# Designing a minibinder for ChsH2

The target was a bacterial ChsH2 rubredoxin-like zinc ribbon domain-containing protein.

Target sequence: MKVEEIKETKEIYSYWDLSAMKWRIESDGLTLLMEGFKEKKVLGRQCHKCGTVYVPGPTYCRKCHIDIYRIVEVKNEGTIGAFTVNLADIRGNPLEQITIVVCVKLDGSDSWLMGRLEGWTDWKKIKSGMRVKVEWSDKPKGTLSDLLNFKLIG

Starting minibinder: GDDDDPFDSSFSETYLSFFAKLKQALQGGEDSFESSNFYVEADKDQYDEVLDDLEDWLEFFLEFFQ

Predicted structure:
Amino acid sequence: MKVEEIKETKEIYSYWDLSAMKWRIESDGLTLLMEGFKEKKVLGRQCHKCGTVYVPGPTYCRKCHIDIYRIVEVKNEGTIGAFTVNLADIRGNPLEQITIVVCVKLDGSDSWLMGRLEGWTDWKKIKSGMRVKVEWSDKPKGTLSDLLNFKLIG
Amino acid sequence: GDDDDPFDSSFSETYLSFFAKLKQALQGGEDSFESSNFYVEADKDQYDEVLDDLEDWLEFFLEFFQ
Repeated sequence: MKVEEIKETKEIYSYWDLSAMKWRIESDGLTLLMEGFKEKKVLGRQCHKCGTVYVPGPTYCRKCHIDIYRIVEVKNEGTIGAFTVNLADIRGNPLEQITIVVCVKLDGSDSWLMGRLEGWTDWKKIKSGMRVKVEWSDKPKGTLSDLLNFKLIG
Repeated sequence: GDDDDPFDSSFSETYLSFFAKLKQALQGGEDSFESSNFYVEADKDQYDEVLDDLEDWLEFFLEFFQ
């Protein structure tokens, strides 16, 4: 791929149910991420000064306080660093369907990406350090939902 | 979600709930926390870095709530 940067940030519209508000996101990092998702790739940016690889990869390194441009591809597999298990609904009633959210560092990335976890049978056996892979939509459209979830690797 | 947008209500609730639960675990100085409502675990060797990344991302998203 030619190294010419993505020249325009795509606007993202989302609905946040808790506030009943539709809000707009402008992010060079999320725009890059969504472009990569069209090809089932996870793209980020690497700081040329400290080497940190950000995913999503904005055009600014928060550690060095400089603009960054280098686009890199990271792996579709990674490691769980943190996770939550939601056991009850907002009113405190036990959930029938437990949801698990993980924070994943994909191989090649120095930053964390969040998503739902699938492929588990007993949530009490899930531990930080476990390996996961990205599970893709069959026909990615270039939206964040193209990454369906992370899935445990057996 | 109930639609195709990338940040539907399920995603927003999950994101904010994850951040709050992780901060609660760190307050106790342990790598995990459990109650009747939720369980949270973070790799203790990495969780300061995880929190820094999540706070940066949360701040980006929360700027658009105002």

Every structure and binding effect here was predicted by computer, not measured.

## The binder's strand region and second helix

We began with N37Y, in a loop, and F60Y, in the second helix. Neither old residue had assignable contacts, since the starting design could not be placed reliably. The mutant was expected to be a stronger binder and became the template. Tyr37 formed backbone hydrogen bonds with target Leu87 and Ala88, while Tyr60 lay against target Ser27 and Leu30, hydrogen-bonding to the latter's backbone. Together they may have anchored two separate patches.

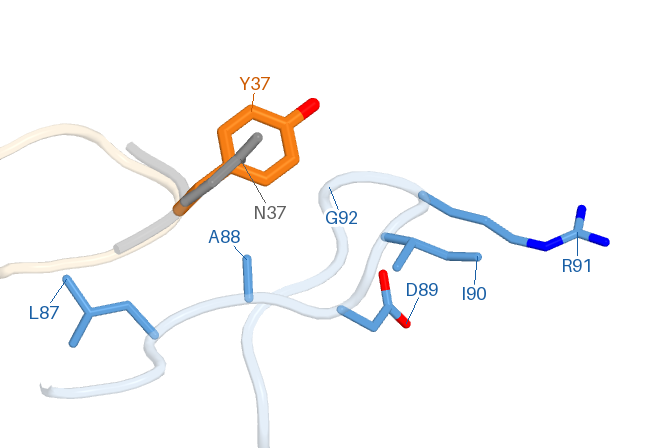
N37Y beside target Leu87 to Gly92, with the old side chain gray, the new one orange and the target blue. Each close-up shows one of several predicted models, with close polar atoms joined by dashes; only those that persist from model to model count as bonds in the text.

Next came F38L and F65Y. Phe38, on the binder's second strand, grazed target Val85 and Leu87; Phe65 rested on target Trp23. Expected binding was essentially unchanged, and the template stayed. The pose shifted, Leu38 remained peripheral and Tyr65 had no lasting contact, suggesting that neither phenylalanine was essential.

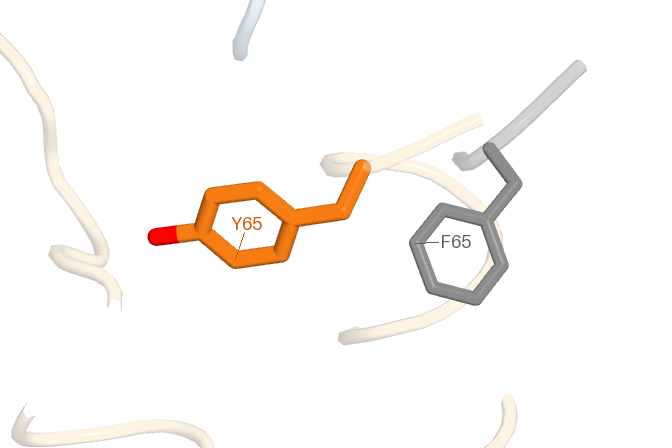
F65Y, with the old binder laid onto the new pose and no target residue close enough to draw.

D8E changed a loop residue with no steady partner, and W57Q replaced a helical tryptophan lying against target Leu30, Pro56 and Leu113. This pair was expected to make a weaker binder. Glu8 gained a hydrogen bond to target Trp23, but the pose moved and Gln57 only brushed target Trp112. A smaller, polar side chain probably covered the greasy patch poorly.

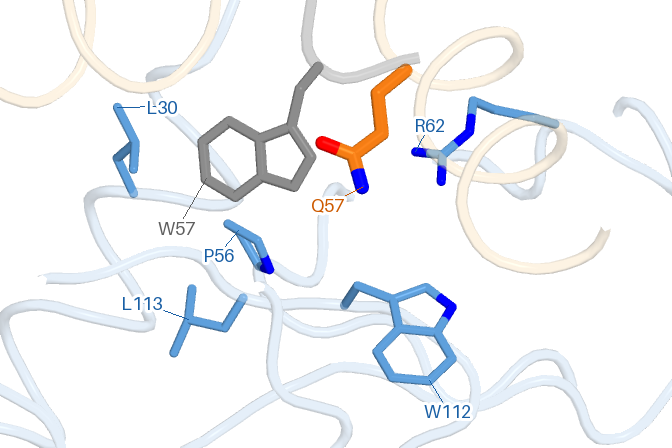
W57Q among target Leu30, Pro56, Trp112 and Leu113.

Along the same helix, Q46M altered a residue touching target Trp112, and E59D one without stable contacts. A weaker binder was again expected. Met46 added target Gly81, but the pose shifted and binder Val50 left target Cys103, perhaps a poor exchange.

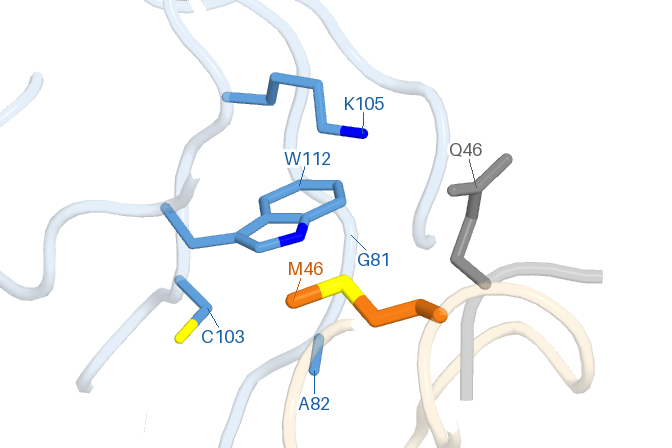
Q46M near target Gly81, Cys103 and Trp112.

## The first helix and its neighbors

Y15F removed a hydroxyl from a first-helix ring touching target Met114, while F38M revisited the strand position near target Val85 and Leu87. The mutant was expected to be a far weaker binder. No reliable complex emerged, leaving no contacts to explain why.

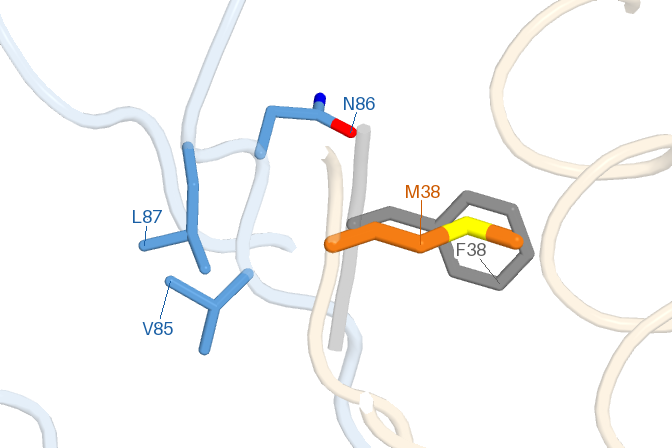
F38M beside target Val85, Asn86 and Leu87.

We then tried T14E, where threonine met target Val101, with F38Y at that same lightly touching strand position. This one was expected to bind more strongly and became the template. Glu14 formed a salt bridge with target Arg116, and binder Phe7 and Phe11 picked up target Leu30 and Leu144, respectively. Tyr38 stayed marginal, so charge pairing seemed the likelier explanation, although neither mutation was tested alone.

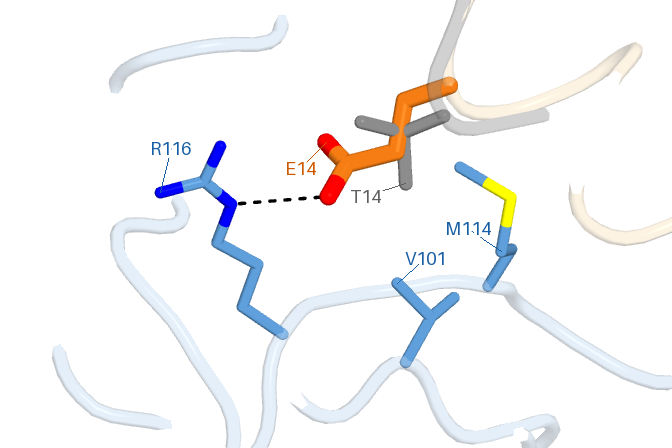
T14E near target Val101, Met114 and Arg116.

D5E lengthened a loop residue without steady contacts; E63Q neutralized a second-helix residue skimming target Arg24 and Glu26. Expected binding weakened. In a shifted pose, Glu5 just reached target Lys22 and Trp23, and Gln63 held nothing. Such faint contacts offered little explanation.

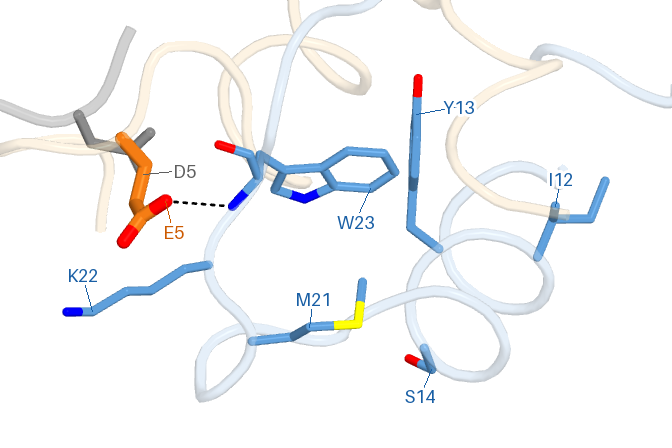
D5E near target Met21, Lys22 and Trp23.

Within the first helix, S9H changed a residue with no regular partner, and L22W enlarged one touching target Ala82. The result was an expected weaker binder. His9 found no partner and Trp22 still touched only Ala82, while binder Phe18 and Phe64 lost target Val102 and Trp23, respectively. The added bulk may have disturbed nearby packing.

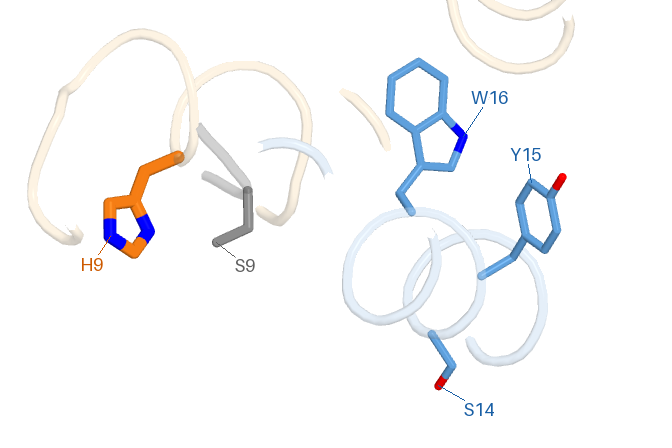
S9H near target Ser14, Tyr15 and Trp16.

D4Y and E49Y replaced two acids: loop residue Asp4, paired with target Lys141, and helical Glu49, paired with target Lys105 and resting on Trp112. We were left with what was expected to be a much weaker binder. Tyr4 met target Ser145, Tyr49 scarcely reached Trp112, and the pose moved. Neutral rings could not replace the two salt bridges, a plausible cause.

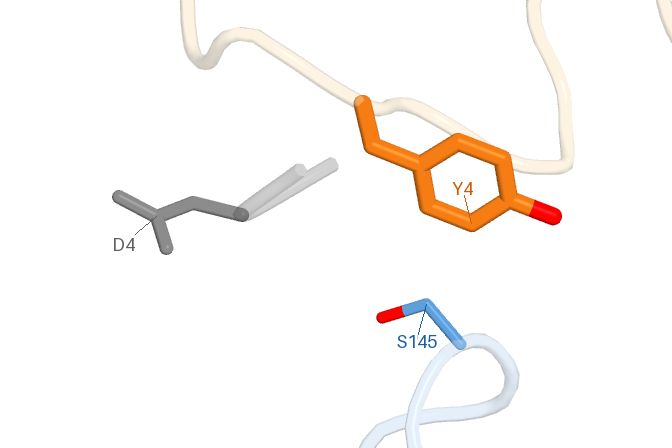
D4Y near target Ser145, with the old binder laid onto the new pose.

## Aromatic residues of the two helices

The next mutant combined Y15F, F61M and F64Y. Tyr15 touched target Met114; near the end of the second helix, Phe61 and Phe64 both met target Trp23, with Phe64 also reaching Arg24 and Ile25. It was expected to be a far stronger binder and became the template. Phe15 kept Met114, Met61 had no steady partner, and Tyr64 only grazed Trp23. These reduced contacts did not explain the gain. Y15F had also appeared in a much weaker prediction, so its effect evidently depended on its companions or was outweighed by them.

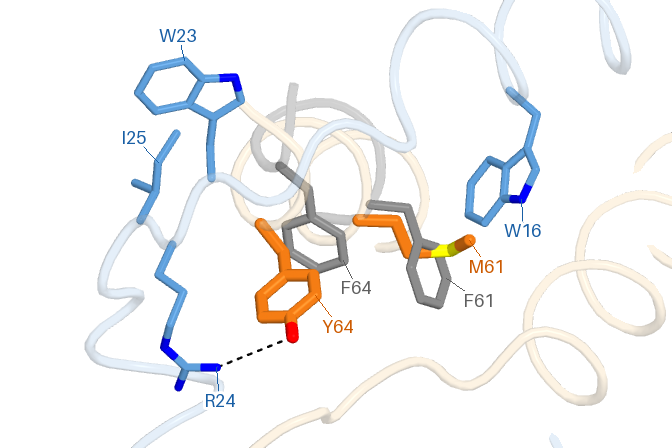
F64Y and F61M near target Trp23, Arg24 and Ile25, with the old binder laid onto the new pose.

E14V replaced the partner of target Arg116, and F18Y added a hydroxyl to a first-helix ring surrounded by target Ala82, Phe83, Thr84, Val101, Cys103 and Met114. Expected binding fell sharply. The mutant could not be placed with confidence; losing the salt bridge, burying a polar group, or both could have been responsible.

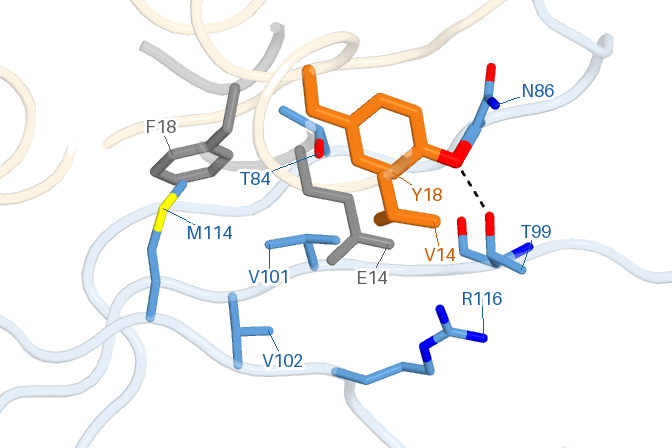
F18Y and E14V near target Thr84, Val101, Met114 and Arg116.

In the second helix, D52R reversed a charge without steady contacts, and W57Q replaced the ring now touching target Leu30, Leu33, Pro56, Leu113 and Leu144. This mutant was expected to be a weaker binder. Arg52 remained unpartnered, and Gln57 hydrogen-bonded to the backbone of target Trp112, apparently too little compensation for the lost hydrophobic packing.

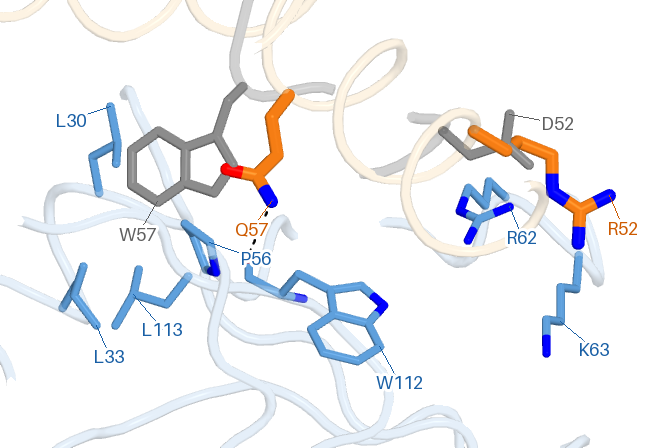
W57Q and D52R near target Leu30, Pro56, Arg62 and Trp112.

F18L, L54A and W57Q shrank three side chains together: the two broadly packed rings and a second-helix leucine touching target Cys103. A far weaker binder was expected. Leu18 retained only target Thr84 and Val101, Ala54 lost Cys103, and Gln57 held target Pro56, Leu113 and the Trp112 backbone. The pose shifted, possibly because the interface was underfilled.

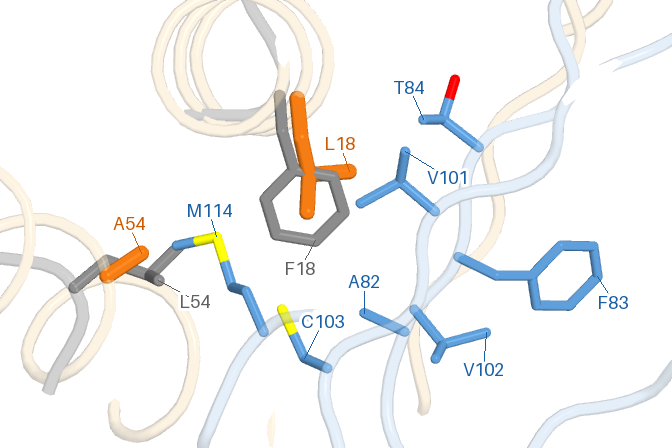
F18L and L54A near target Thr84, Val101, Cys103 and Met114.

## The strand and the surrounding contacts

F7E put a charge where a loop phenylalanine met target Leu30 and Leu144, while A42M enlarged a strand residue against target Ala82. The pair was expected to bind far more weakly. The pose moved, Glu7 touched target Ser145 instead, and Met42 gained no partners. Binder Glu41 also lost a hydrogen bond to target Ser128. Lost hydrophobic cover and crowding at the strand were both plausible causes.

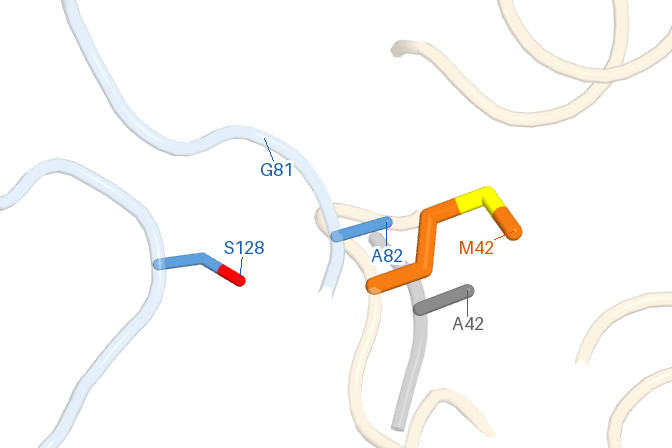
A42M near target Gly81, Ala82 and Ser128.

F18L then returned with E41A. Phe18 filled the pocket around target Val101, and strand residue Glu41 paired with the backbone of target Phe83 and hydrogen-bonded to Ser128. This too was expected to be a far weaker binder. No dependable pose remained, perhaps because two anchors were reduced at once.

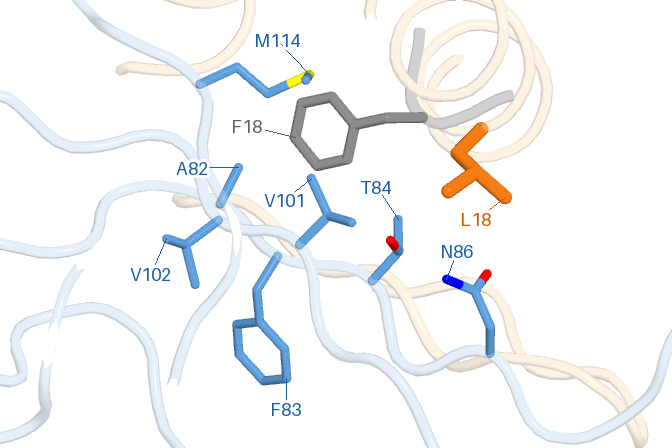
F18L near target Ala82, Thr84, Val101 and Met114, with the mutant laid onto the earlier pose.

Y39Q replaced a strand tyrosine against target Phe83, Val85 and Trp123, and V50D a helical valine against target Cys103 and Trp112. Expected binding dropped steeply. The complex could not be modelled reliably, consistent with polar groups suiting these hydrophobic surfaces poorly.

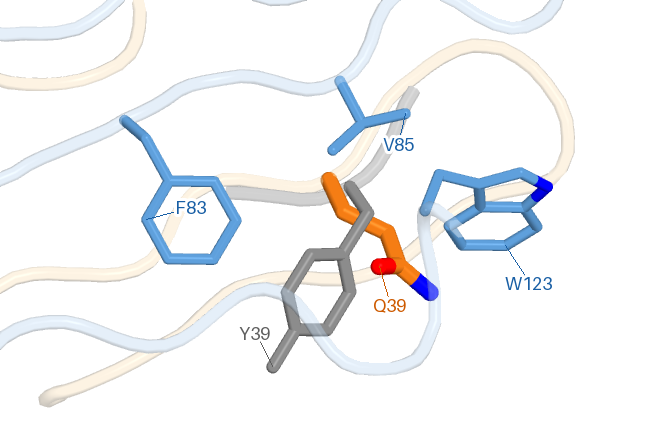
Y39Q beside target Phe83, Val85 and Trp123.

In the second helix, D53N neutralized the partner of target Arg62, and E63R reversed a charge with no steady contact. The mutant was expected to be about as strong a binder as the template, which we kept. Asn53 lost the salt bridge but retained target Ser111 and Trp112, including the backbone hydrogen bond; Arg63 stayed free. That bridge therefore seemed dispensable.

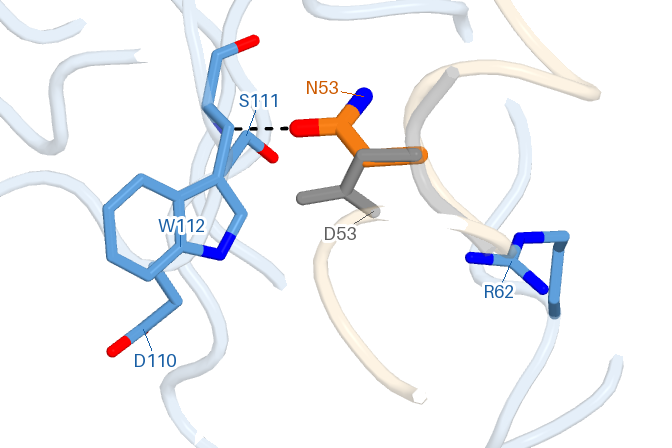
D53N near target Arg62, Ser111 and Trp112.

F18L and E41A, again at the target's Val101 pocket and Ser128, were joined by V50I, where valine touched target Cys103 and Trp112. The trio was expected to be a weaker binder than the template, though less severely than the pair alone. Leu18 packed less widely than phenylalanine, and Ala41 kept the backbone pairing but lost Ser128. Ile50 additionally reached target Gly81 and Ala82, which probably explained the partial recovery.

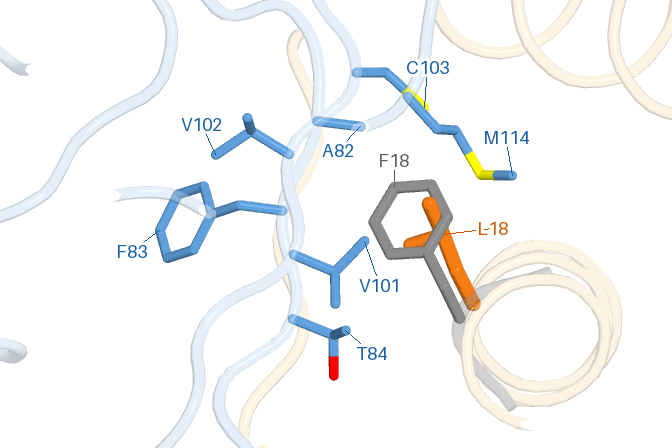
F18L near target Thr84, Val101 and Met114.

## What the target favored

The best design carried T14E, Y15F, N37Y, F38Y, F60Y, F61M and F64Y. It was expected to be a far stronger binder than the start, with a confidently modelled interface.

Final sequence: GDDDDPFDSSFSEEFLSFFAKLKQALQGGEDSFESSYYYVEADKDQYDEVLDDLEDWLEYMLEYFQ

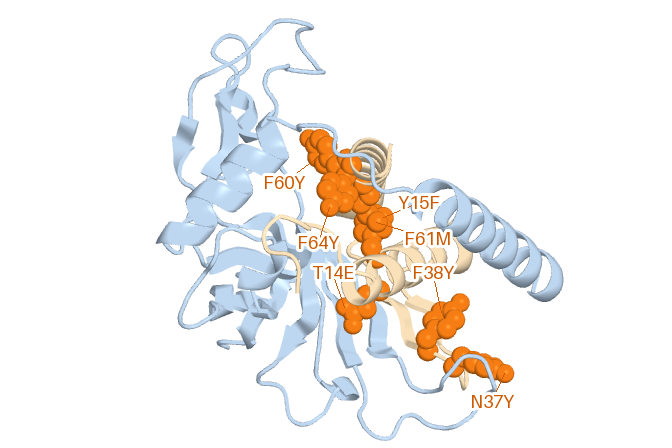
The final complex, with the target pale blue, the binder pale orange and the mutated side chains as orange spheres.

The predictions favored large hydrophobic anchors on the binder: Phe18 in the target's Val101 and Met114 pocket, Trp57 and Phe7 around target Leu30 and Leu144, and Tyr39 against target Phe83 and Trp123. Nonpolar residues at binder positions 50 and 54 covered target Cys103. Binder Tyr37, Tyr39, Glu41 and Asp43 paired backbones along target Gly81 to Ala88.

Around that core, they favored acids at binder positions 14 and 49, facing target Arg116 and Lys105, and Glu41's hydrogen bonds to target Ser128. Extensive contact with target Trp23 appeared unnecessary. With the caution that mutations always came in groups, the predictions argued against shrinking the anchors, making them polar, or adding bulk beside target Ala82 at binder positions 22 and 42.